User: An arginine stands out on this bacterial protein-tyrosine phosphatase: it lies in a helix, near an aspartate, with both aromatic and charged binder side chains around it. Here is the pair.

Target: MNRILVLCEGNICRSPMAQALFAAALPQAQVRSAGLGALVGMPADDGAIRLMQDRGIDITPHRAQQVSRALCLEADMVLVMDADQKQRLEALYPQARGRVFKLGEYTGQDIPDPYRRGDTAFRDALARIEEGVAEWLRRIRKL

Starting minibinder, 64 residues: GEEEMTLEEFLRELRELLENEPDPEEMYTEGFRILYRYYYENGMSDEDYRKLKREIIKAYKKRK

Here is the predicted structure of the unmutated complex.
């Protein structure tokens, strides 16, 4: 498992944080992120930047990008935030089916969009992302 | 302010995209991009957001 693509909707709140956490934990992996309806060219949301900064990770270089067929096909695994995004991606790029999973697949919790919902929503989204990342890391690393 | 797109103007833009973009994948992708940009810039009820997402999906399935 060497190439991971993390998706959310805008690619400014959830997936940049998830990307940063996977990249920090898997220094040999290529970890990328994109959006299903991306705010192309925008930096990560200030809330996401602040939360990652608290964890010693600088995501200010991030710029939002739109998901493409090429990004999906390059990835060994594609992680999305909820069932709606999974269905939408698989409808658009059916050949990615089988490598698309929810970030919260093994926690049972989807990751809601924290945008416009305040600091508590951002902290909750990050907590769910951290739990999802931890469960995926356990599976990627198993002996 | 005066530069904000009204919901009605946005719905017209979306409708025109769904009807006139000849490439179904581009229509689908651009539909979600303009919807999320409107949502991001202006807000939208969860019910309306879900409804519009369903409209884009339906249009894509119809054209595939």
């Amino acid at each position: 498992m060497n190439r991971i693509l993390v998706l959310c909707e805008g690619n400014i709140c959830r997936s940049p944080m998830a990307q940063a956490l996977f990249a920090a934990a898997l220094p040999q992996a290529q970890v990328r992120s994109a959006g299903l309806g991306a705010l192309v060219g925008m930096p990560a949301d200030d809330g996401a930047i602040r939360l990652m900064q608290d964890r010693g990770i600088d995501i200010t270089p991030h710029r939002a990008q739109q998901v493409s067929r090429a990004l999906c096909l390059e990835a060994d695994m594609v992680l999305v935030m909820d069932a709606d995004q999974k269905q939408r991606l698989e409808a658009l790029y059916p050949q990615a089916r089988g490598r698309v999973f929810k970030l919260g697949e093994y926690t049972g919790q989807d990751i809601p969009d924290p945008y416009r919902r305040g600091d508590t929503a951002f902290r909750d989204a990050l907590a769910r992302i951290e739990e999802g990342v931890a469960e995926w890391l356990r599976r990627i690393r198993k002996l | 302010g005066e530069e904000e797109m009204t919901l009605e103007e946005f719905l017209r833009e979306l409708r025109e995209l769904l009807e006139n973009e000849p490439d179904p994948e581009e229509m689908y992708t651009e539909g979600f991009r303009i919807l999320y940009r409107y949502y991001y810039e202006n807000g939208m009820s969860d019910e309306d957001y879900r409804k519009l997402k369903r409209e884009i999906i339906k249009a894509y399935k119809k054209r595939k």

How do they meet?

Reply: That arginine is the target's Arg88. The binder's second and third helices lie against it and the nearby Asp84 and Leu92. The second helix also reaches target loops bearing Leu39, Asp113 and Tyr115. All structures here are computed, and every change in binding is a model's assessment of the interface, with nothing measured.

User: What does Y28F+K53H do? The binder's Tyr28 hydrogen-bonds to the target's Arg88 backbone and rests on Leu92, while its Lys53 forms a salt bridge with Asp84, close to the like charge of Arg88.

Reply: It ranks far lower than the start, and the model cannot place it reliably. Losing a hydroxyl and a positive charge together may remove too much polar anchoring, but their effects cannot be separated.

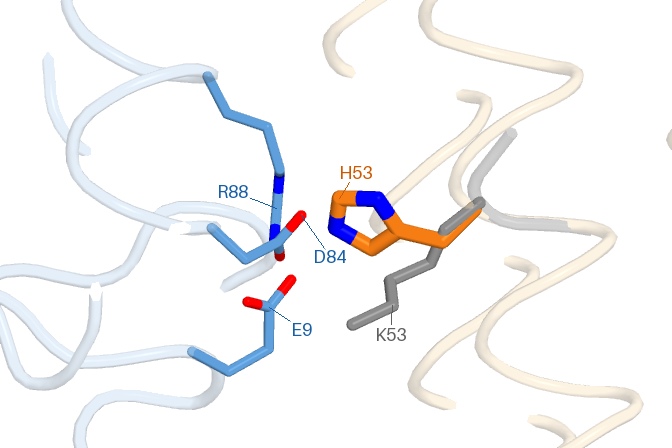
K53H is overlaid on the earlier pose near the target's Glu9, Asp84 and Arg88, with the old side chain gray, the new one orange and target residues blue. In every panel, a dashed line is a polar contact in that particular model; the text counts only contacts that most of the models share.

User: And Y28F+F32L? Besides the Tyr28 substitution, this changes the binder's Phe32, which lies against the target's Arg88.

Reply: The candidate is predicted to weaken binding greatly, and its pose is uncertain. An aromatic face can stack against arginine in a way leucine cannot, though Y28F may contribute too.

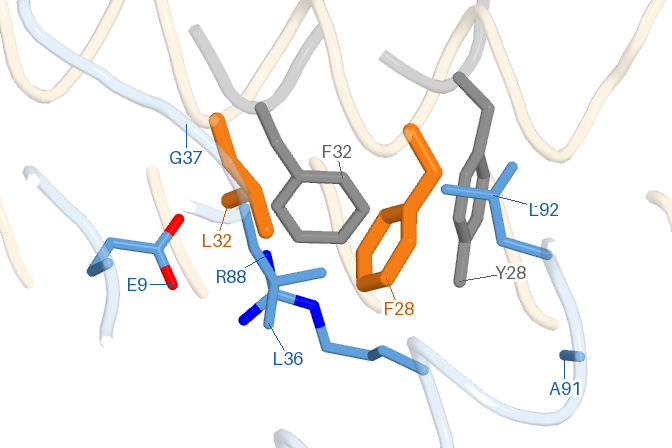
Y28F and F32L are shown with the target's Arg88, Ala91 and Leu92.

User: What about N42H+K53H? The binder's Asn42 only grazes the target's Arg116, and Lys53 pairs with Asp84.

Reply: This ranks far lower. His42 still just grazes Arg116, while His53 hydrogen-bonds to Asp84 and Arg88 and leans on the latter. A mostly neutral histidine gives up the salt bridge, but these contacts do not explain so large a drop.

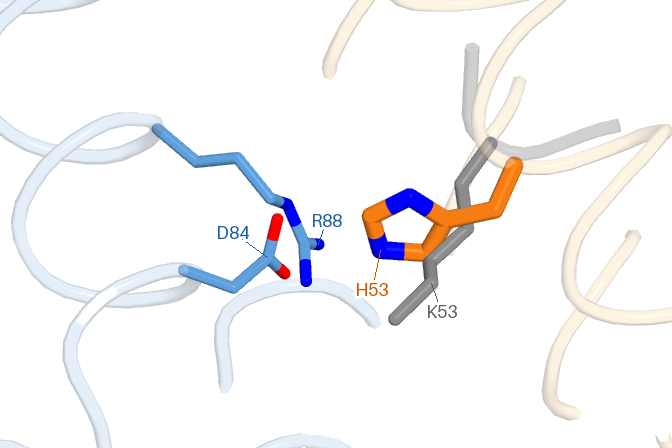
K53H is shown beside the target's Asp84 and Arg88.

User: How does Y36F+Y40H+E41F fare? The binder's Tyr36 lies against the target's Glu9, Gly10 and Leu39 and hydrogen-bonds to Asp113. Its Tyr40 nestles among Ile12, Leu39, Met42 and Tyr115, with backbone hydrogen bonds to Tyr115 and Arg116. Its Glu41 brushes Arg116.

Reply: Predicted binding weakens sharply, leaving no dependable pose. Phenylalanine cannot make the hydrogen bond to Asp113, and histidine offers less nonpolar surface than tyrosine. Either could matter, as could the lost acid.

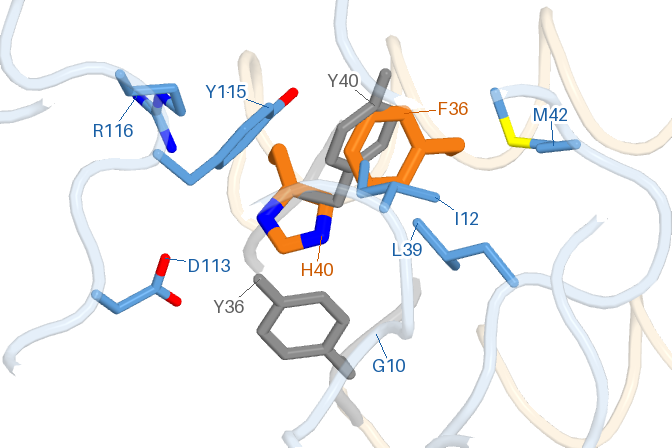
Y36F and Y40H are shown with the target's Ile12, Leu39, Met42, Asp113 and Tyr115.

User: Take E41R+Y60I. The binder's Glu41 sits at the edge of the target's Arg116, and its Tyr60 rests on Leu92.

Reply: It ranks far lower, without a trustworthy placement. The new arginine might repel Arg116, or isoleucine might be too short to replace the ring.

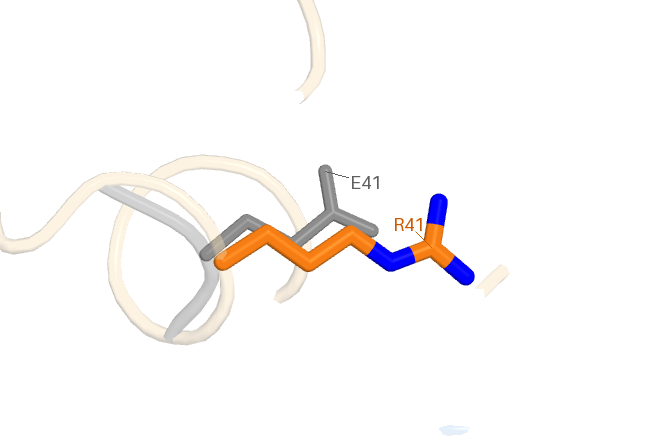
E41R is shown with no target residue close enough to be drawn.

User: What happens with T29I+I57K? The binder's Thr29 makes only glancing contact with the target's Gln66 and Leu92, and its Ile57 lies against Arg88.

Reply: This candidate ranks higher and becomes the best design so far, so both substitutions carry forward. Ile29 packs against Gln66 and Leu92, Lys57 forms a salt bridge with Asp84, and the binder's Tyr60 gains contact with Ala91. The larger nonpolar side chain probably fills a gap while the lysine complements the acid, though neither can be credited alone.

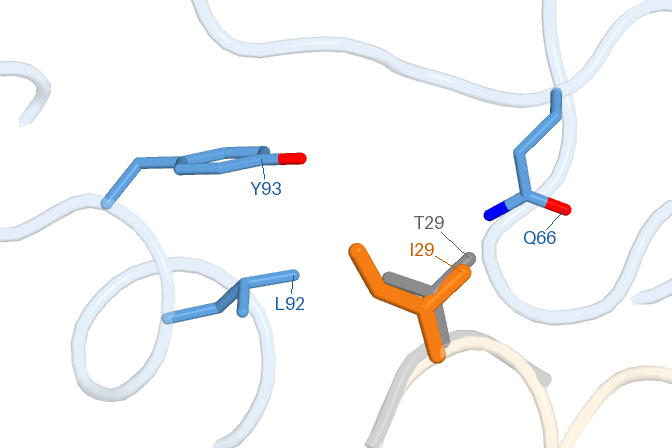
T29I is shown with the target's Gln66, Leu92 and Tyr93.

User: On that design, what does Y28F+R33Q+K64Q do? The binder's Tyr28 now just rests on the target's Leu92, its Arg33 lies along Gly37 and Gln66, and its Lys64 has no lasting contact.

Reply: It is predicted to strengthen binding, and all three substitutions enter the best design so far. Phe28 stays on Leu92. Gln33 keeps the old packing and adds a hydrogen bond to Gln66, Gln64 remains free, and the binder's Tyr60 gains a hydrogen bond to the Ala91 backbone. Those new bonds plausibly help. The hydroxyl at position 28 no longer had a target partner, which may be why it can go here.

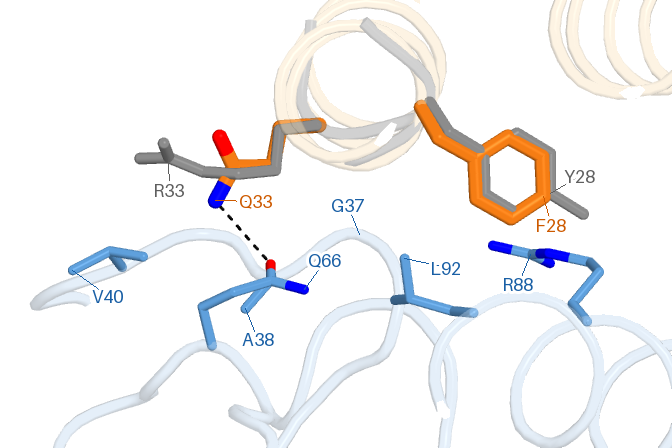
Y28F and R33Q are shown with the target's Gly37, Gln66, Arg88 and Leu92.

User: What about E4N+Y49R? The binder's Glu4 is in a loop with no regular target contact, and its Tyr49 skims the target's Glu9.

Reply: The candidate ranks far lower and cannot be placed with confidence. Such sparse contacts do not explain that. Tyr49 may support the binder's own fold, or arginine may sit poorly near the target's arginines.

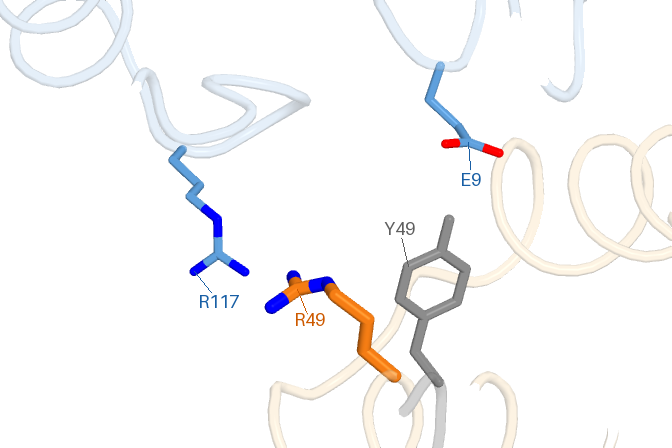
Y49R is overlaid on the earlier pose near the target's Glu9 and Arg117.

User: And I29F+F32P+Y49V? The binder's Ile29 meets the target's Gln66 and Leu92, Phe32 meets Arg88, and Tyr49 skims Glu9.

Reply: A large loss of binding is predicted, with no reliable pose. Proline is a natural suspect, since it both removes the ring from Arg88 and tends to break a helix, but the other substitutions may add to the loss.

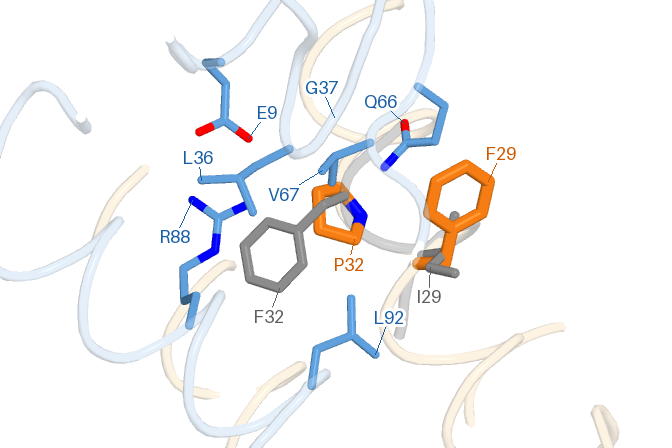
I29F and F32P are overlaid on the earlier pose near the target's Gln66, Arg88 and Leu92.

User: How does Y49R+K53H compare? It gives up the binder's light Tyr49 contact with the target's Glu9 and its Lys53 salt bridge with Asp84.

Reply: It ranks far lower, again with an uncertain placement. Every candidate replacing Tyr49 drops steeply, suggesting that this ring matters more than its contacts imply, although it never changes alone.

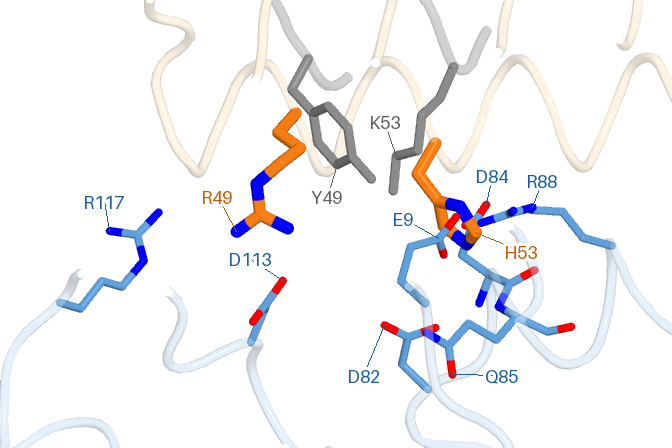
Y49R and K53H are overlaid on the earlier pose near the target's Glu9, Asp84, Arg88 and Arg117.

User: Consider Y40L+D46L. The binder's Tyr40 sits among the target's Ile12, Leu39, Met42 and Tyr115, and its Asp46 forms a salt bridge with Arg117.

Reply: The pair is predicted to weaken binding severely, and no convincing pose emerges. Leucine probably covers less of the nonpolar patch at position 40, and at 46 it cannot pair with a charge.

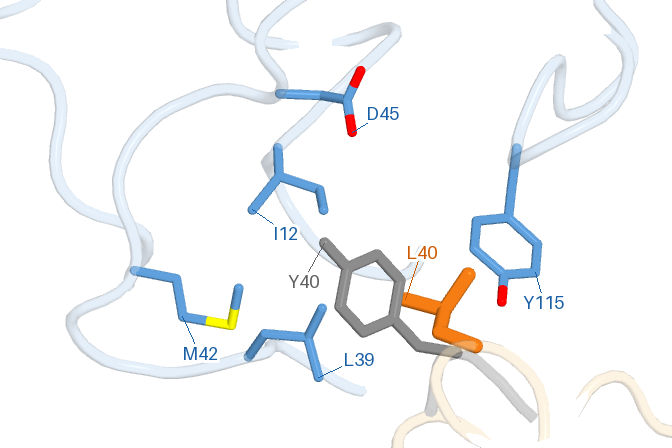
Y40L is overlaid on the earlier pose near the target's Ile12, Leu39, Met42 and Tyr115.

User: What does N42H+Y60V do? The binder's Asn42 now has no consistent target contact, while its Tyr60 rests on the target's Ala91 and hydrogen-bonds to that residue's backbone.

Reply: It ranks lower. His42 brushes Arg116, and Val60 loses steady contact with the target. Valine is short and has no hydroxyl, so losing the hold on Ala91 is the likely cause.

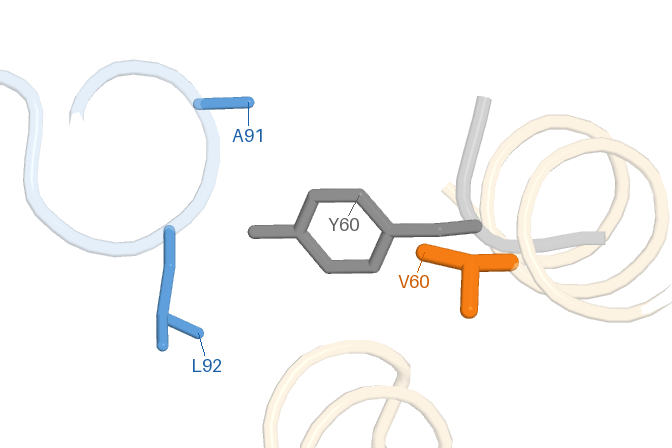
Y60V is shown with the target's Ala91 and Leu92.

User: What if N42H+K53H is made on the best design so far? The binder's Asn42 is free, and its Lys53 pairs with the target's Asp84 near Arg88.

Reply: This time it ranks about the same and is not carried forward. His42 grazes Arg116, and His53 hydrogen-bonds to Asp84 and Arg88 while packing against the arginine. The binder's Tyr39 and Glu41 also gain backbone hydrogen bonds to Arg116. The same pair drops steeply on the starting design, so context matters. Perhaps Lys57 now supplies the charge that Asp84 needs.

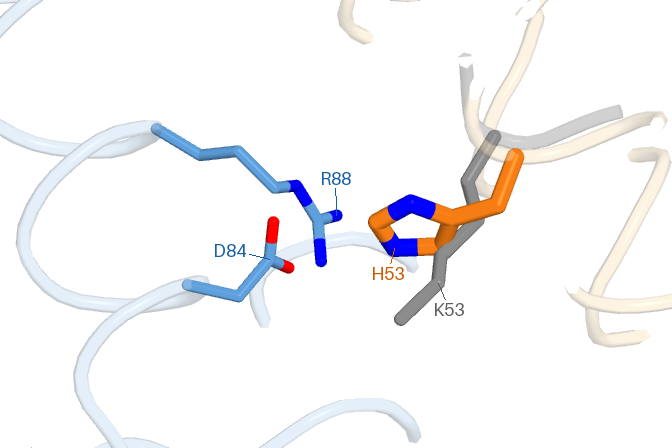
K53H is shown with the target's Asp84 and Arg88.

User: How about Q33L+Y36F? The binder's Gln33 lies on the target's Gly37 and hydrogen-bonds to Gln66, and its Tyr36 hydrogen-bonds to Asp113 while covering Glu9, Gly10 and Leu39.

Reply: It ranks far lower, and its position on the target is in doubt. Both replacements keep similar bulk but lose hydrogen bonding, which suggests that shape alone is insufficient along these loops.

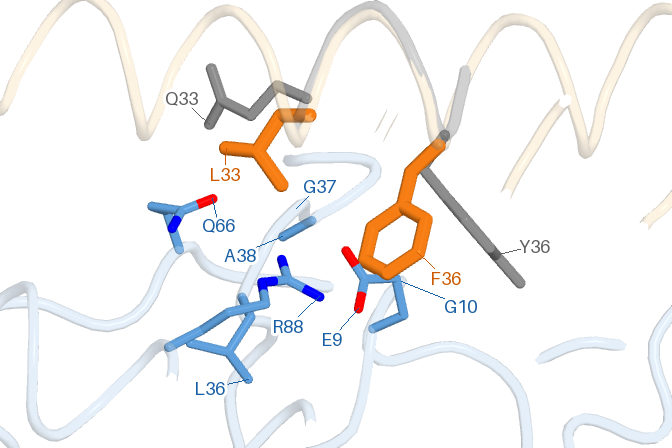
Q33L and Y36F are overlaid on the earlier pose near the target's Glu9, Gly10, Gly37 and Gln66.

User: And N42H+K53H+K58E? The binder's Lys53 pairs with the target's Asp84, whereas Asn42 and Lys58 have no persistent target contact.

Reply: Predicted binding is essentially unchanged, and the best design so far stays. The histidine contacts and added backbone bonds to Arg116 recur, while Glu58 stays clear of the target. Reversing that charge seems to matter little, probably because it lies outside the interface.

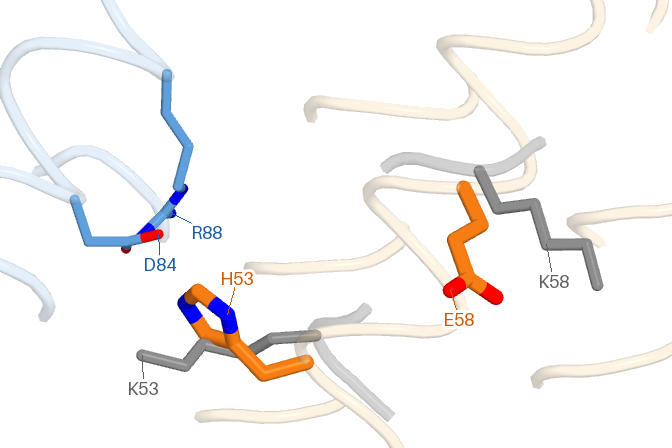
K53H and K58E are shown with the target's Asp84 and Arg88.

User: What comes of I29V+Y40F+E41D? The binder's Ile29 touches the target's Gln66 and Leu92, Tyr40 covers the patch around Ile12 and Tyr115, and Glu41 brushes Arg116.

Reply: Although each substitution is conservative, the candidate ranks far lower and lacks a reliable pose. Small losses of reach may add up, and valine and aspartate also suit helices less well. No single cause can be picked out.

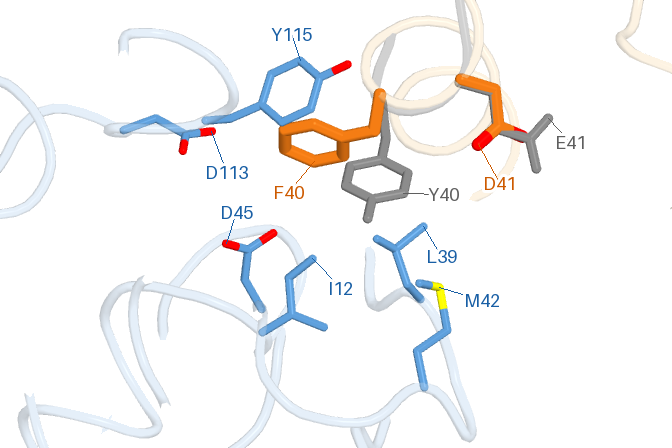
Y40F and E41D are overlaid on the earlier pose near the target's Ile12, Leu39, Met42 and Tyr115.

User: What about Q33P+Y36R+K57R? The binder's Gln33 hydrogen-bonds to the target's Gln66 and Tyr36 to Asp113, while Lys57 pairs with Asp84 and now also leans on Arg88.

Reply: This is predicted to weaken binding heavily, with no credible placement. Proline may distort the second helix, and arginine at 36 lacks the ring that covers Gly10 and Leu39. The effect of K57R cannot be read separately.

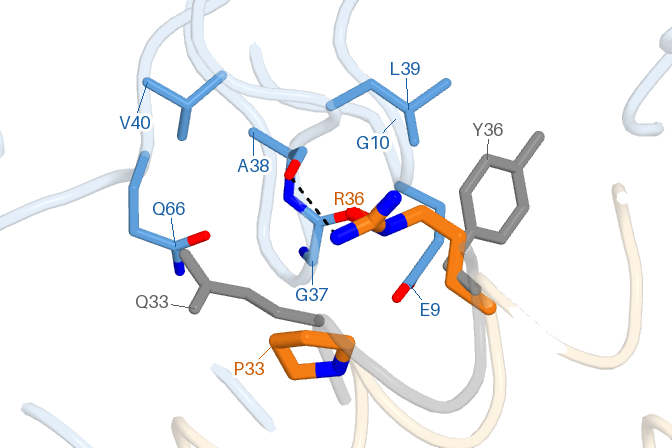
Q33P and Y36R are overlaid on the earlier pose near the target's Gly10, Gly37, Leu39 and Gln66.

User: Which design is best overall?

Reply: The one carrying Y28F+T29I+R33Q+I57K+K64Q ranks higher than the start, and its predicted interface is confident.

Its sequence: GEEEMTLEEFLRELRELLENEPDPEEMFIEGFQILYRYYYENGMSDEDYRKLKREIKKAYKKRQ

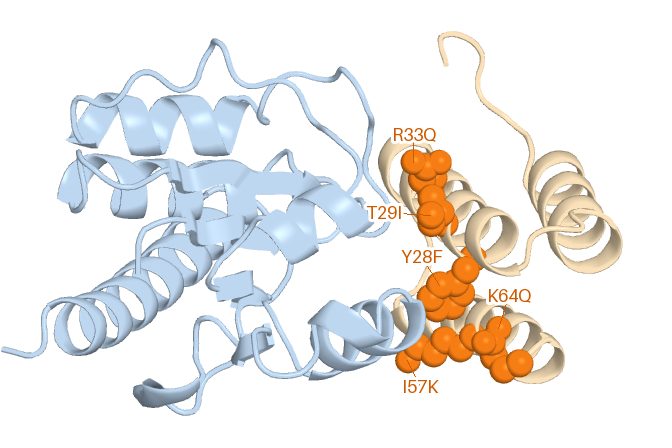
The whole final complex shows the target in pale blue and the binder in pale orange, with side chains that differ from the start as orange spheres.

User: So what does this target want from a binder?

Reply: Along the binder's second helix, the predictions favor nonpolar Phe28 and Ile29 against the target's Leu92, an aromatic ring at 32 against Arg88, and a hydrogen-bonding glutamine at 33 for Gln66. They favor tyrosines at 36, reaching Asp113, and at 40, covering Ile12, Leu39, Met42 and Tyr115. The binder's Glu25 pairs with Arg69 and its Arg37 rests on Leu39, though neither is varied.

In the third helix, they favor an acid at 46 for the target's Arg117, positive charge near Asp84 from Lys53 and Lys57, and a tyrosine at 60 long enough to reach Ala91. Histidine at 53 is tolerated only in designs that already carry the retained substitutions.

Since substitutions always come in groups, these preferences are inferences. The predictions argue against prolines in the second helix, replacing the binder's Tyr49, stripping hydrogen-bonding groups from positions 33 and 36, and shrinking the rings at 32, 40 and 60.